# A helical minibinder against a DUF6841 protein

The target was a DUF6841 domain-containing protein from Pseudomonadota, possibly one domain of a longer chain.

Target sequence: MATLQRLWSAVGILCFAGVVVADDEQTVVQTLDAYERAWSSHDAHAVAGFYYEPAMRVGKAGPAVRATRADQEAFFDGFIKGLLGRGYERSAWEAVEVRQLDAQSALASGITVRYRADGTVLERVAVTYGLWRTTDGWKIFWSTTHPTDTVLHFR

Starting binder, 94 residues: SKMVMLEFFKKLLRYLMENPDEEDADKILRILKRSVVAFALLRAKSEGADEEVIEELEEMAENLDEITEEELEEFIDKLIEEEEEEEEEEEESS

In silico complex, binder last:
């Protein structure tokens, strides 16, 4: 009885905490899946809609803060046009992992693969996102790209 | 507001300090350091800070491994204080 009750209490606490974290982390994963669908539609307006106002990007060209979704849309329009000129067709997650920090904030990291129309790989990019939970869903306020051998694992 | 970024940076740092067994904790900490220094650098440039301040921040960005967790926390706290002051000035100006 005491051993079973201790296991039940420990399992109950961990399961309860794990279920809550896993449910919220599932909504972050769903957000990131929708984000890649927006990229694959070449829709800069839709891509910008996943961003918090303001958001910081730390990329290859150095850091930048964009205060508005309109600024994000203009940035992504140019970015997508550049990718299309290089043969970009669509993106897919090779892997993505999420660590929720609390009810309002999450860290995500993964590898996005950009494909040409013939299915060959254009490029593989590791990304890490800070996401903030709003009434309109999870929004990216912090993003960085980095070499694929530095992709983050949270296990 | 930019305060969301700084609050997140502080939460992430606290998480790392409280969870030393987190896989890739060193990689997460390095990305965090880079982004905090990047935030400071962007703000300093936008405010027209002296060249000496810019050079110090650029030196920090080149030597991230030399920044301790305690120093990073103090730095984030300073950035938060300065951001609160800027928001107060914007309210007074509007």
């Amino acid at each position: 009885m005491a051993t079973l009750q201790r296991l039940w209490s420990a399992v109950g606490i961990l399961c309860f905490a794990g279920v809550v974290v896993a449910d919220d982390e599932q909504t972050v994963v769903q957000t990131l899946d929708a984000y890649e669908r927006a990229w694959s539609s070449h829709d800069a307006h839709a891509v910008a809609g996943f961003y918090y106002e303001p958001a910081m990007r730390v990329g290859k060209a150095g850091p930048a803060v964009r205060a508005t979704r309109a600024d994000q849309e203009a940035f992504f329009d140019g970015f997508i046009k550049g990718l299309l000129g290089r043969g970009y067709e669509r993106s897919a997650w090779e892997a993505v992992e999420v660590r929720q920090l609390d009810a309002q904030s999450a860290l995500a990291s993964g590898i996005t693969v950009r494909y040409r129309a013939d299915g060959t790989v254009l490029e593989r990019v590791a990304v890490t996102y800070g996401l903030w939970r709003t009434t309109d869903g999870w929004k990216i306020f912090w993003s960085t790209t980095h070499p694929t051998d530095t992709v983050l694992h949270f296990r | 507001s930019k305060m969301v970024m700084l609050e997140f940076f502080k939460k992430l740092l606290r998480y790392l300090m409280e969870n030393p067994d987190e896989e890739d904790a060193d990689k997460i900490l390095r990305i965090l350091k880079r982004s905090v220094v990047a935030f400071a650098l962007l703000r300093a440039k936008s405010e027209g800070a002296d060249e000496e301040v810019i050079e110090e921040l650029e030196e920090m960005a080149e030597n991230l491994d030399e920044i301790t967790e305690e120093e990073l926390e103090e730095f984030i706290d300073k950035l938060i204080e300065e951001e609160e002051e800027e928001e107060e000035e914007e309210e007074e100006s509007s």

The site was a largely hydrophobic face of the target's strands, including M56, L101, L107, F141 and W142, bordered by its terminal loop, D149 to R155. The binder covered it with helices 1 and 2 and the loop between them.

All structures were computed, and each outcome came from comparing predicted interfaces rather than from measurement. Every variant was made from the working design, meaning the best one up to that point.

## The connecting loop

The first variant combined E to I at position 23 with S to R at position 93. Binder E23 had rested against target H153 and R155, while S93, in helix 4, had no lasting contact. In simulations of the complex, this variant was predicted to bind more favorably than the starting binder, and both substitutions entered the working design. I23 kept the same neighbors and R93 stayed off the interface. A nonpolar side chain may fit better at 23, but neither substitution was tested alone.

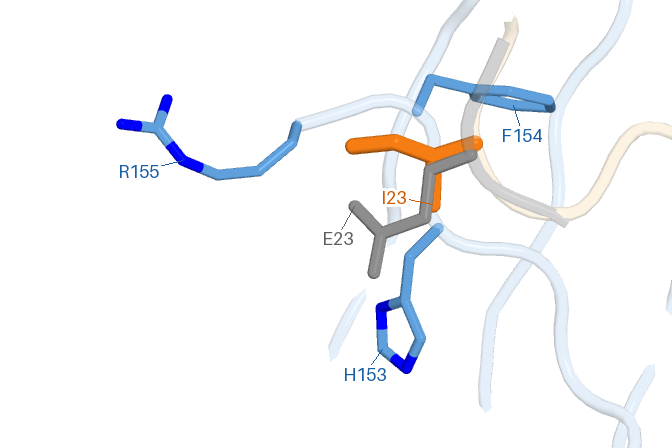
E to I at position 23 beside target H153, F154 and R155, with the old side chain gray, the new one orange and target residues blue. Each close-up shows one of several predicted models, with close polar atoms joined by dashes; only those that persist from model to model count as bonds in the text.

## The M56 edge and the target's terminal loop

M to Y at position 5 came with F to Y at position 39. Binder M5 had touched target P54, A55, M56 and F141, and F39 had touched target M56. In the model, the pair appeared to leave the binder worse at binding. Y5 added backbone hydrogen bonds to those neighbors and Y39 stayed on M56, but binder F8 lost target L107. The extra bulk or polarity may have unsettled the packing.

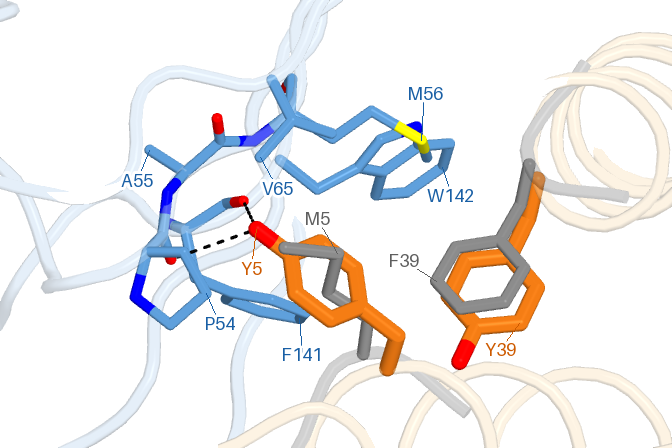
M to Y at position 5 and F to Y at position 39, near target P54, A55, M56 and F141.

Next were K to R at position 27 and L to K at position 42. Binder K27 had lain against target L152, and L42 against target P63 and A64. With these substitutions, the predicted association seemed to deteriorate sharply. R27 moved to target T150 and K42 to target V65, while binder V4 and F8 lost some contacts. Changing both ends of helix 2 may have shifted the binder, though their separate effects were unknown.

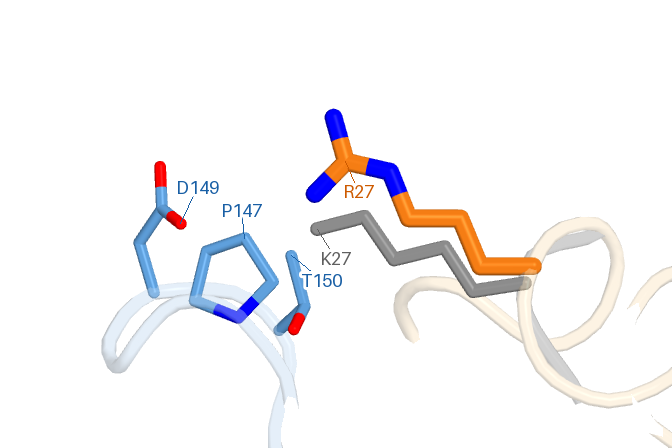
K to R at position 27 near target P147, D149 and T150, with the old binder superimposed on the new pose.

K to N at position 27, on its own, replaced the lysine lying against target L152. In simulations, the variant was predicted to bind less favorably than the working design. N27 only grazed L152, and binder Y15 lost its packing against target R99. Asparagine was probably too short to supply the nonpolar contact of lysine's carbon chain.

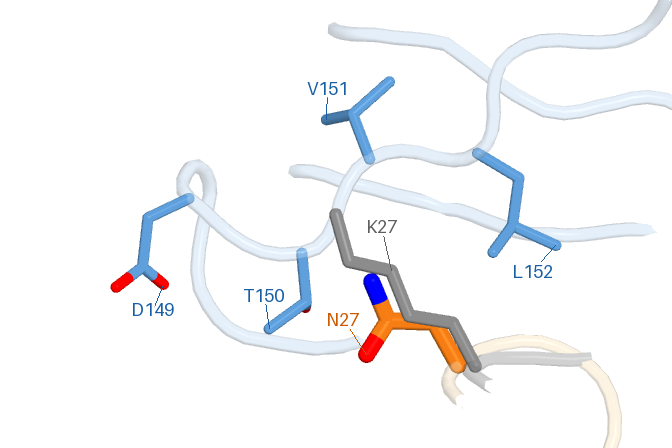
K to N at position 27 beside target D149, T150, V151 and L152.

## The central strands and their borders

F to L at position 8 was paired with F to W at position 39. Binder F8 had nestled among target L101, S105, A106, L107, G130, F141 and W142, with F39 against target M56. The modelled binder appeared worse at binding the target. L8 reached only target W132 and F141, binder V4 and M5 lost F141, and W39 stayed on M56. Leucine likely underfilled the ring's pocket, although the tryptophan may have contributed.

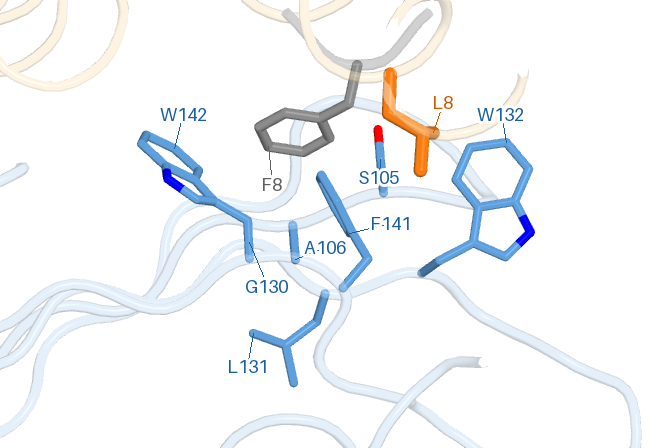
F to L at position 8 among target S105, A106, G130, W132, F141 and W142.

L to M at position 12 changed a residue that had touched target L101, L107 and W142. With this substitution, the computed association seemed to deteriorate greatly. M12 kept L107 and W142 but lost L101. Elsewhere, binder I23 lost target H153, and binder R34 gained a hydrogen bond to target T144. Branched leucine may fill this space better than flexible methionine.

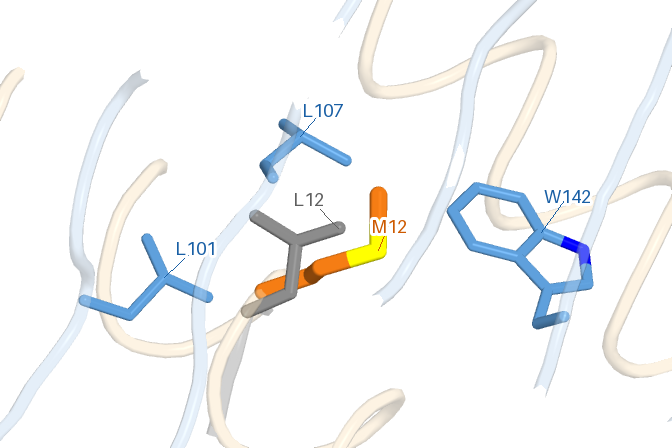
L to M at position 12 with target L101, L107 and W142.

K to Q at position 27 again replaced the lysine on target L152. In simulations, the variant was predicted to bind far less favorably than the working design. Q27 turned to target T150 and hydrogen-bonded with it, while binder F8, L12 and I23 lost target A106, L101 and R155, respectively. The new bond apparently did not repay the lost packing.

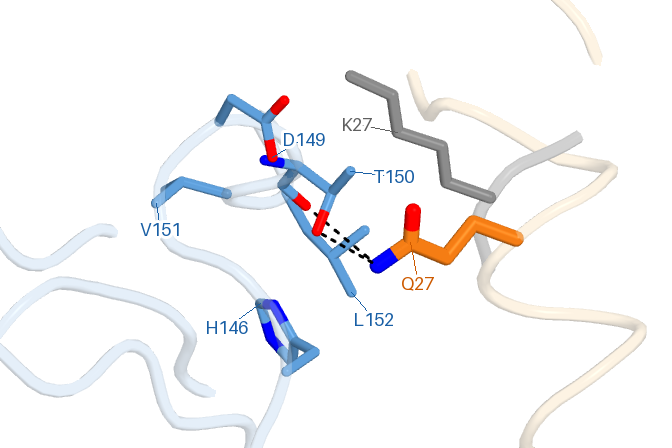
K to Q at position 27 near target H146, T150 and L152.

M to I at position 5 altered the side chain lying on target P54, A55, M56 and F141. In the model, it appeared to leave the binder better at binding, and it joined I23 and R93 in the working design. I5 kept all those neighbors except P54, which binder K2 picked up. A compact, less flexible hydrophobic residue probably suited this patch.

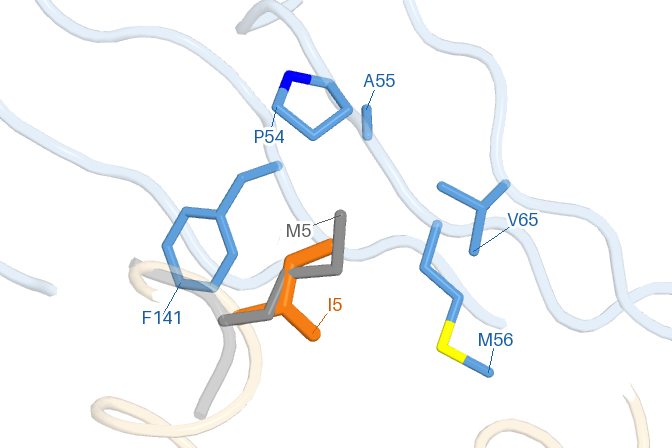
M to I at position 5 beside target P54, A55, M56 and F141.

L to M at position 12 was then made in the updated working design, where the leucine touched target L101 and W142. The predicted association seemed to deteriorate. M12 traded L101 for target L107, and binder K11 lost both L101 and a hydrogen bond to target S105. This again suggested that leucine helped seat helix 1 against L101.

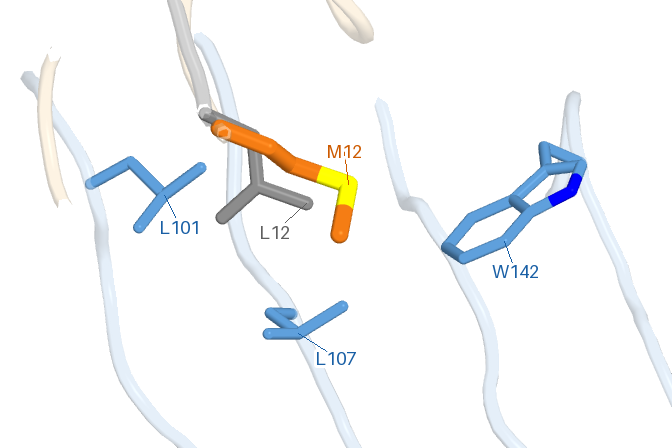
L to M at position 12, shown against target L101, L107 and W142.

## Around the target's aromatic residues

K to N at position 27 was combined with S to N at position 35. Binder K27 had touched target T150 and L152, while S35 sat against target W142 and hydrogen-bonded to it. From simulations of the complex, the variant was expected to bind less favorably than the working design. N35 kept that bond, added one to target T144 and reached target V58, but N27 scarcely met its neighbors. Lost packing at 27 or crowding at 35 could have outweighed the additions.

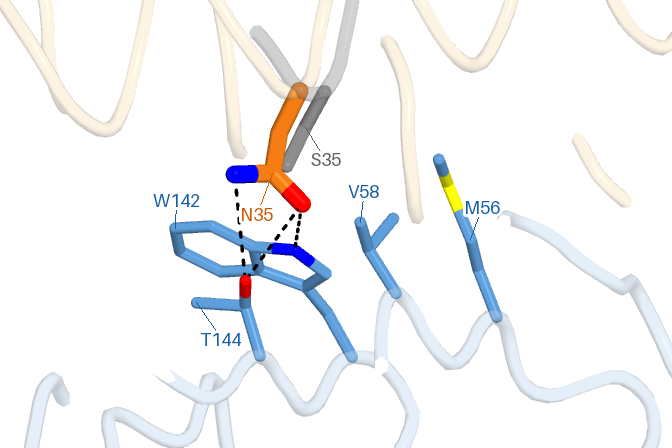
S to N at position 35 among target M56, V58, W142 and T144.

V to I at position 4 came with E to L at position 73. Binder V4 had contacted target Y52, W132 and F141, whereas binder E73 had no stable partner on the target. In the model, the binder appeared no better or worse at binding, and the working design was retained. I4 kept Y52 and W132 but lost F141, and binder L73 stayed clear of the interface. The aromatic patch seemed to accept either branched side chain.

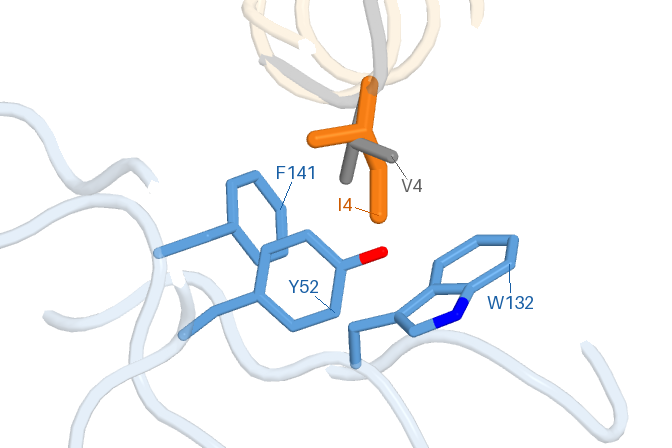
V to I at position 4 beside target Y52, W132 and F141.

Another variant joined L to M at position 12 with K to R at position 33. Binder L12 had touched target L101 and W142, and K33 had no persistent contact. With this pair, the computed association seemed to deteriorate. M12 again exchanged L101 for target L107, binder K11 lost target L101 and S105, and R33 found no partner. Given how it had fared on its own, methionine was the likely cause.

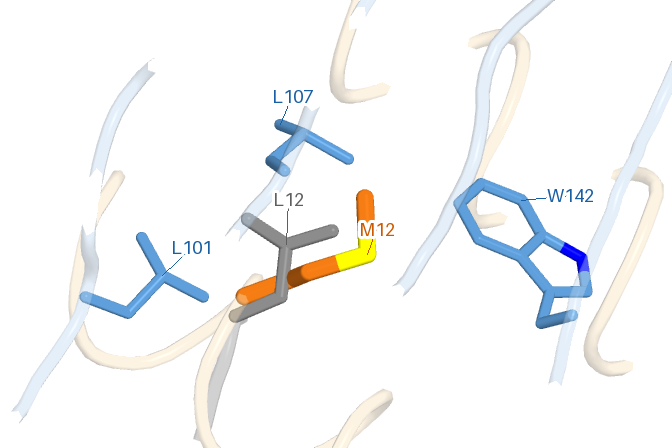
L to M at position 12 next to target L101, L107 and W142.

V to I at position 4 was next paired with K to N at position 27. The valine had met target Y52, W132 and F141, and the lysine target T150 and L152. In simulations, this variant was predicted to bind about as favorably as the working design, and it was not adopted. I4 lost F141, and N27 only brushed the target's loop. The contacts did not explain why asparagine was tolerated here, so the cost of shortening residue 27 may depend on context.

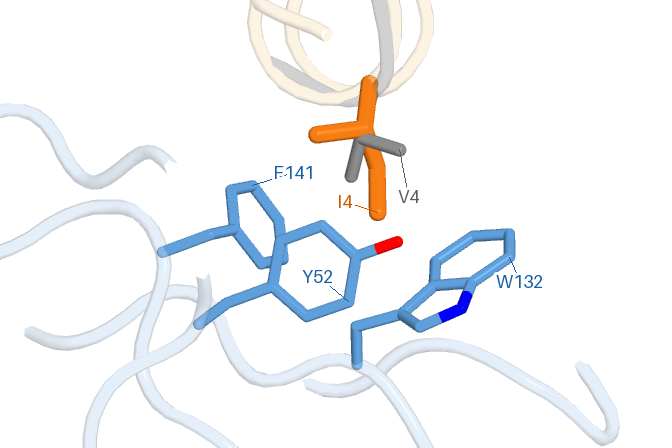
V to I at position 4, shown with target Y52, W132 and F141.

V to I at position 4 was also made alone, at the same contact with target Y52, W132 and F141. Modelled binding appeared neither better nor worse, so valine stayed. I4 again gave up F141, while binder K2 and I5 lost target P54 and A55, respectively. The extra carbon seemed to rearrange the packing without net benefit.

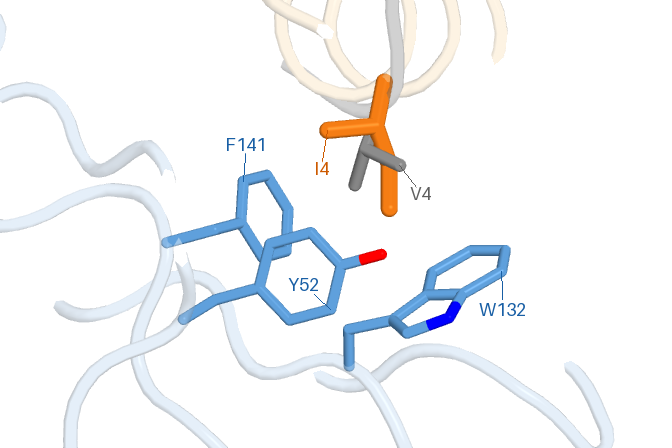
V to I at position 4 against target Y52, W132 and F141.

I to K at position 5 replaced the residue resting on target A55, M56 and F141. With lysine there, the predicted association seemed to deteriorate. K5 retained only F141, and binder K2 lost target P54. A charged side chain was probably a poor match for this nonpolar patch.

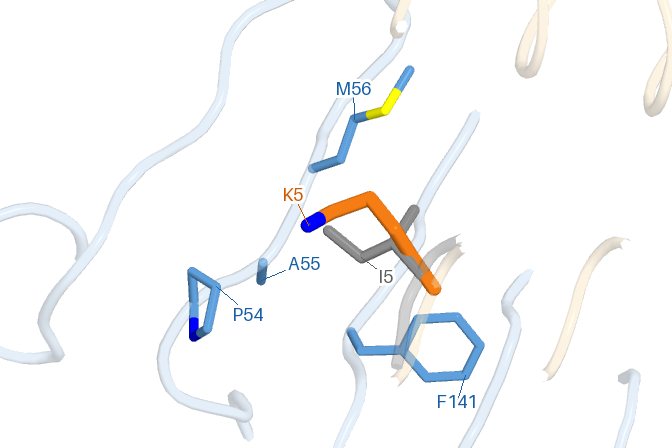
I to K at position 5 near target P54, A55, M56 and F141.

## The whole interface

The best design overall carried M to I at position 5, E to I at position 23 and S to R at position 93. It was predicted to bind better than the starting binder, and its interface was modelled with confidence.

Final sequence: SKMVILEFFKKLLRYLMENPDEIDADKILRILKRSVVAFALLRAKSEGADEEVIEELEEMAENLDEITEEELEEFIDKLIEEEEEEEEEEEERS

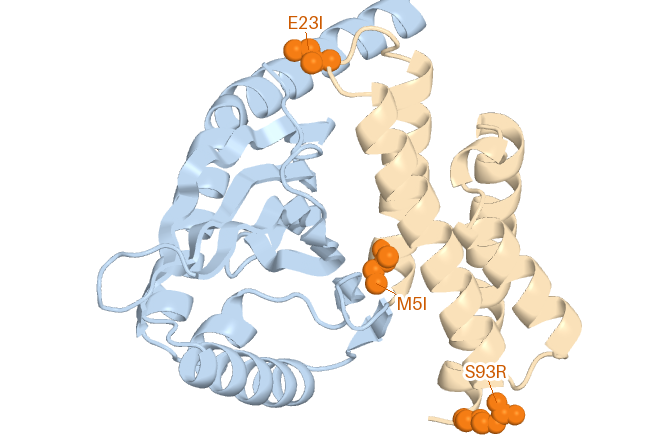
The final complex, with the target pale blue, the binder pale orange and side chains that differ from the start as orange spheres.

The predictions favored a closely fitted hydrophobic face on binder helix 1: valine or isoleucine at 4 against target Y52 and W132, isoleucine at 5 against target M56 and F141, leucine at 12 against target L101, and probably phenylalanine at 8 in the central pocket. Along the target's terminal loop, they favored lysine at binder position 27, reaching L152, and possibly isoleucine at 23. Binder S35, F39 and L42 were worth keeping, though they were changed only in pairs. Binder F9, I28 and I31 added nonpolar packing, and K11 and E22 formed salt bridges with target D102 and R99, respectively, but none of these was varied.

The predictions argued against lysine at 5, methionine at 12 and glutamine at 27, and less consistently against asparagine at 27. Variants that gained hydrogen bonds while giving up nonpolar packing were repeatedly predicted to bind less well.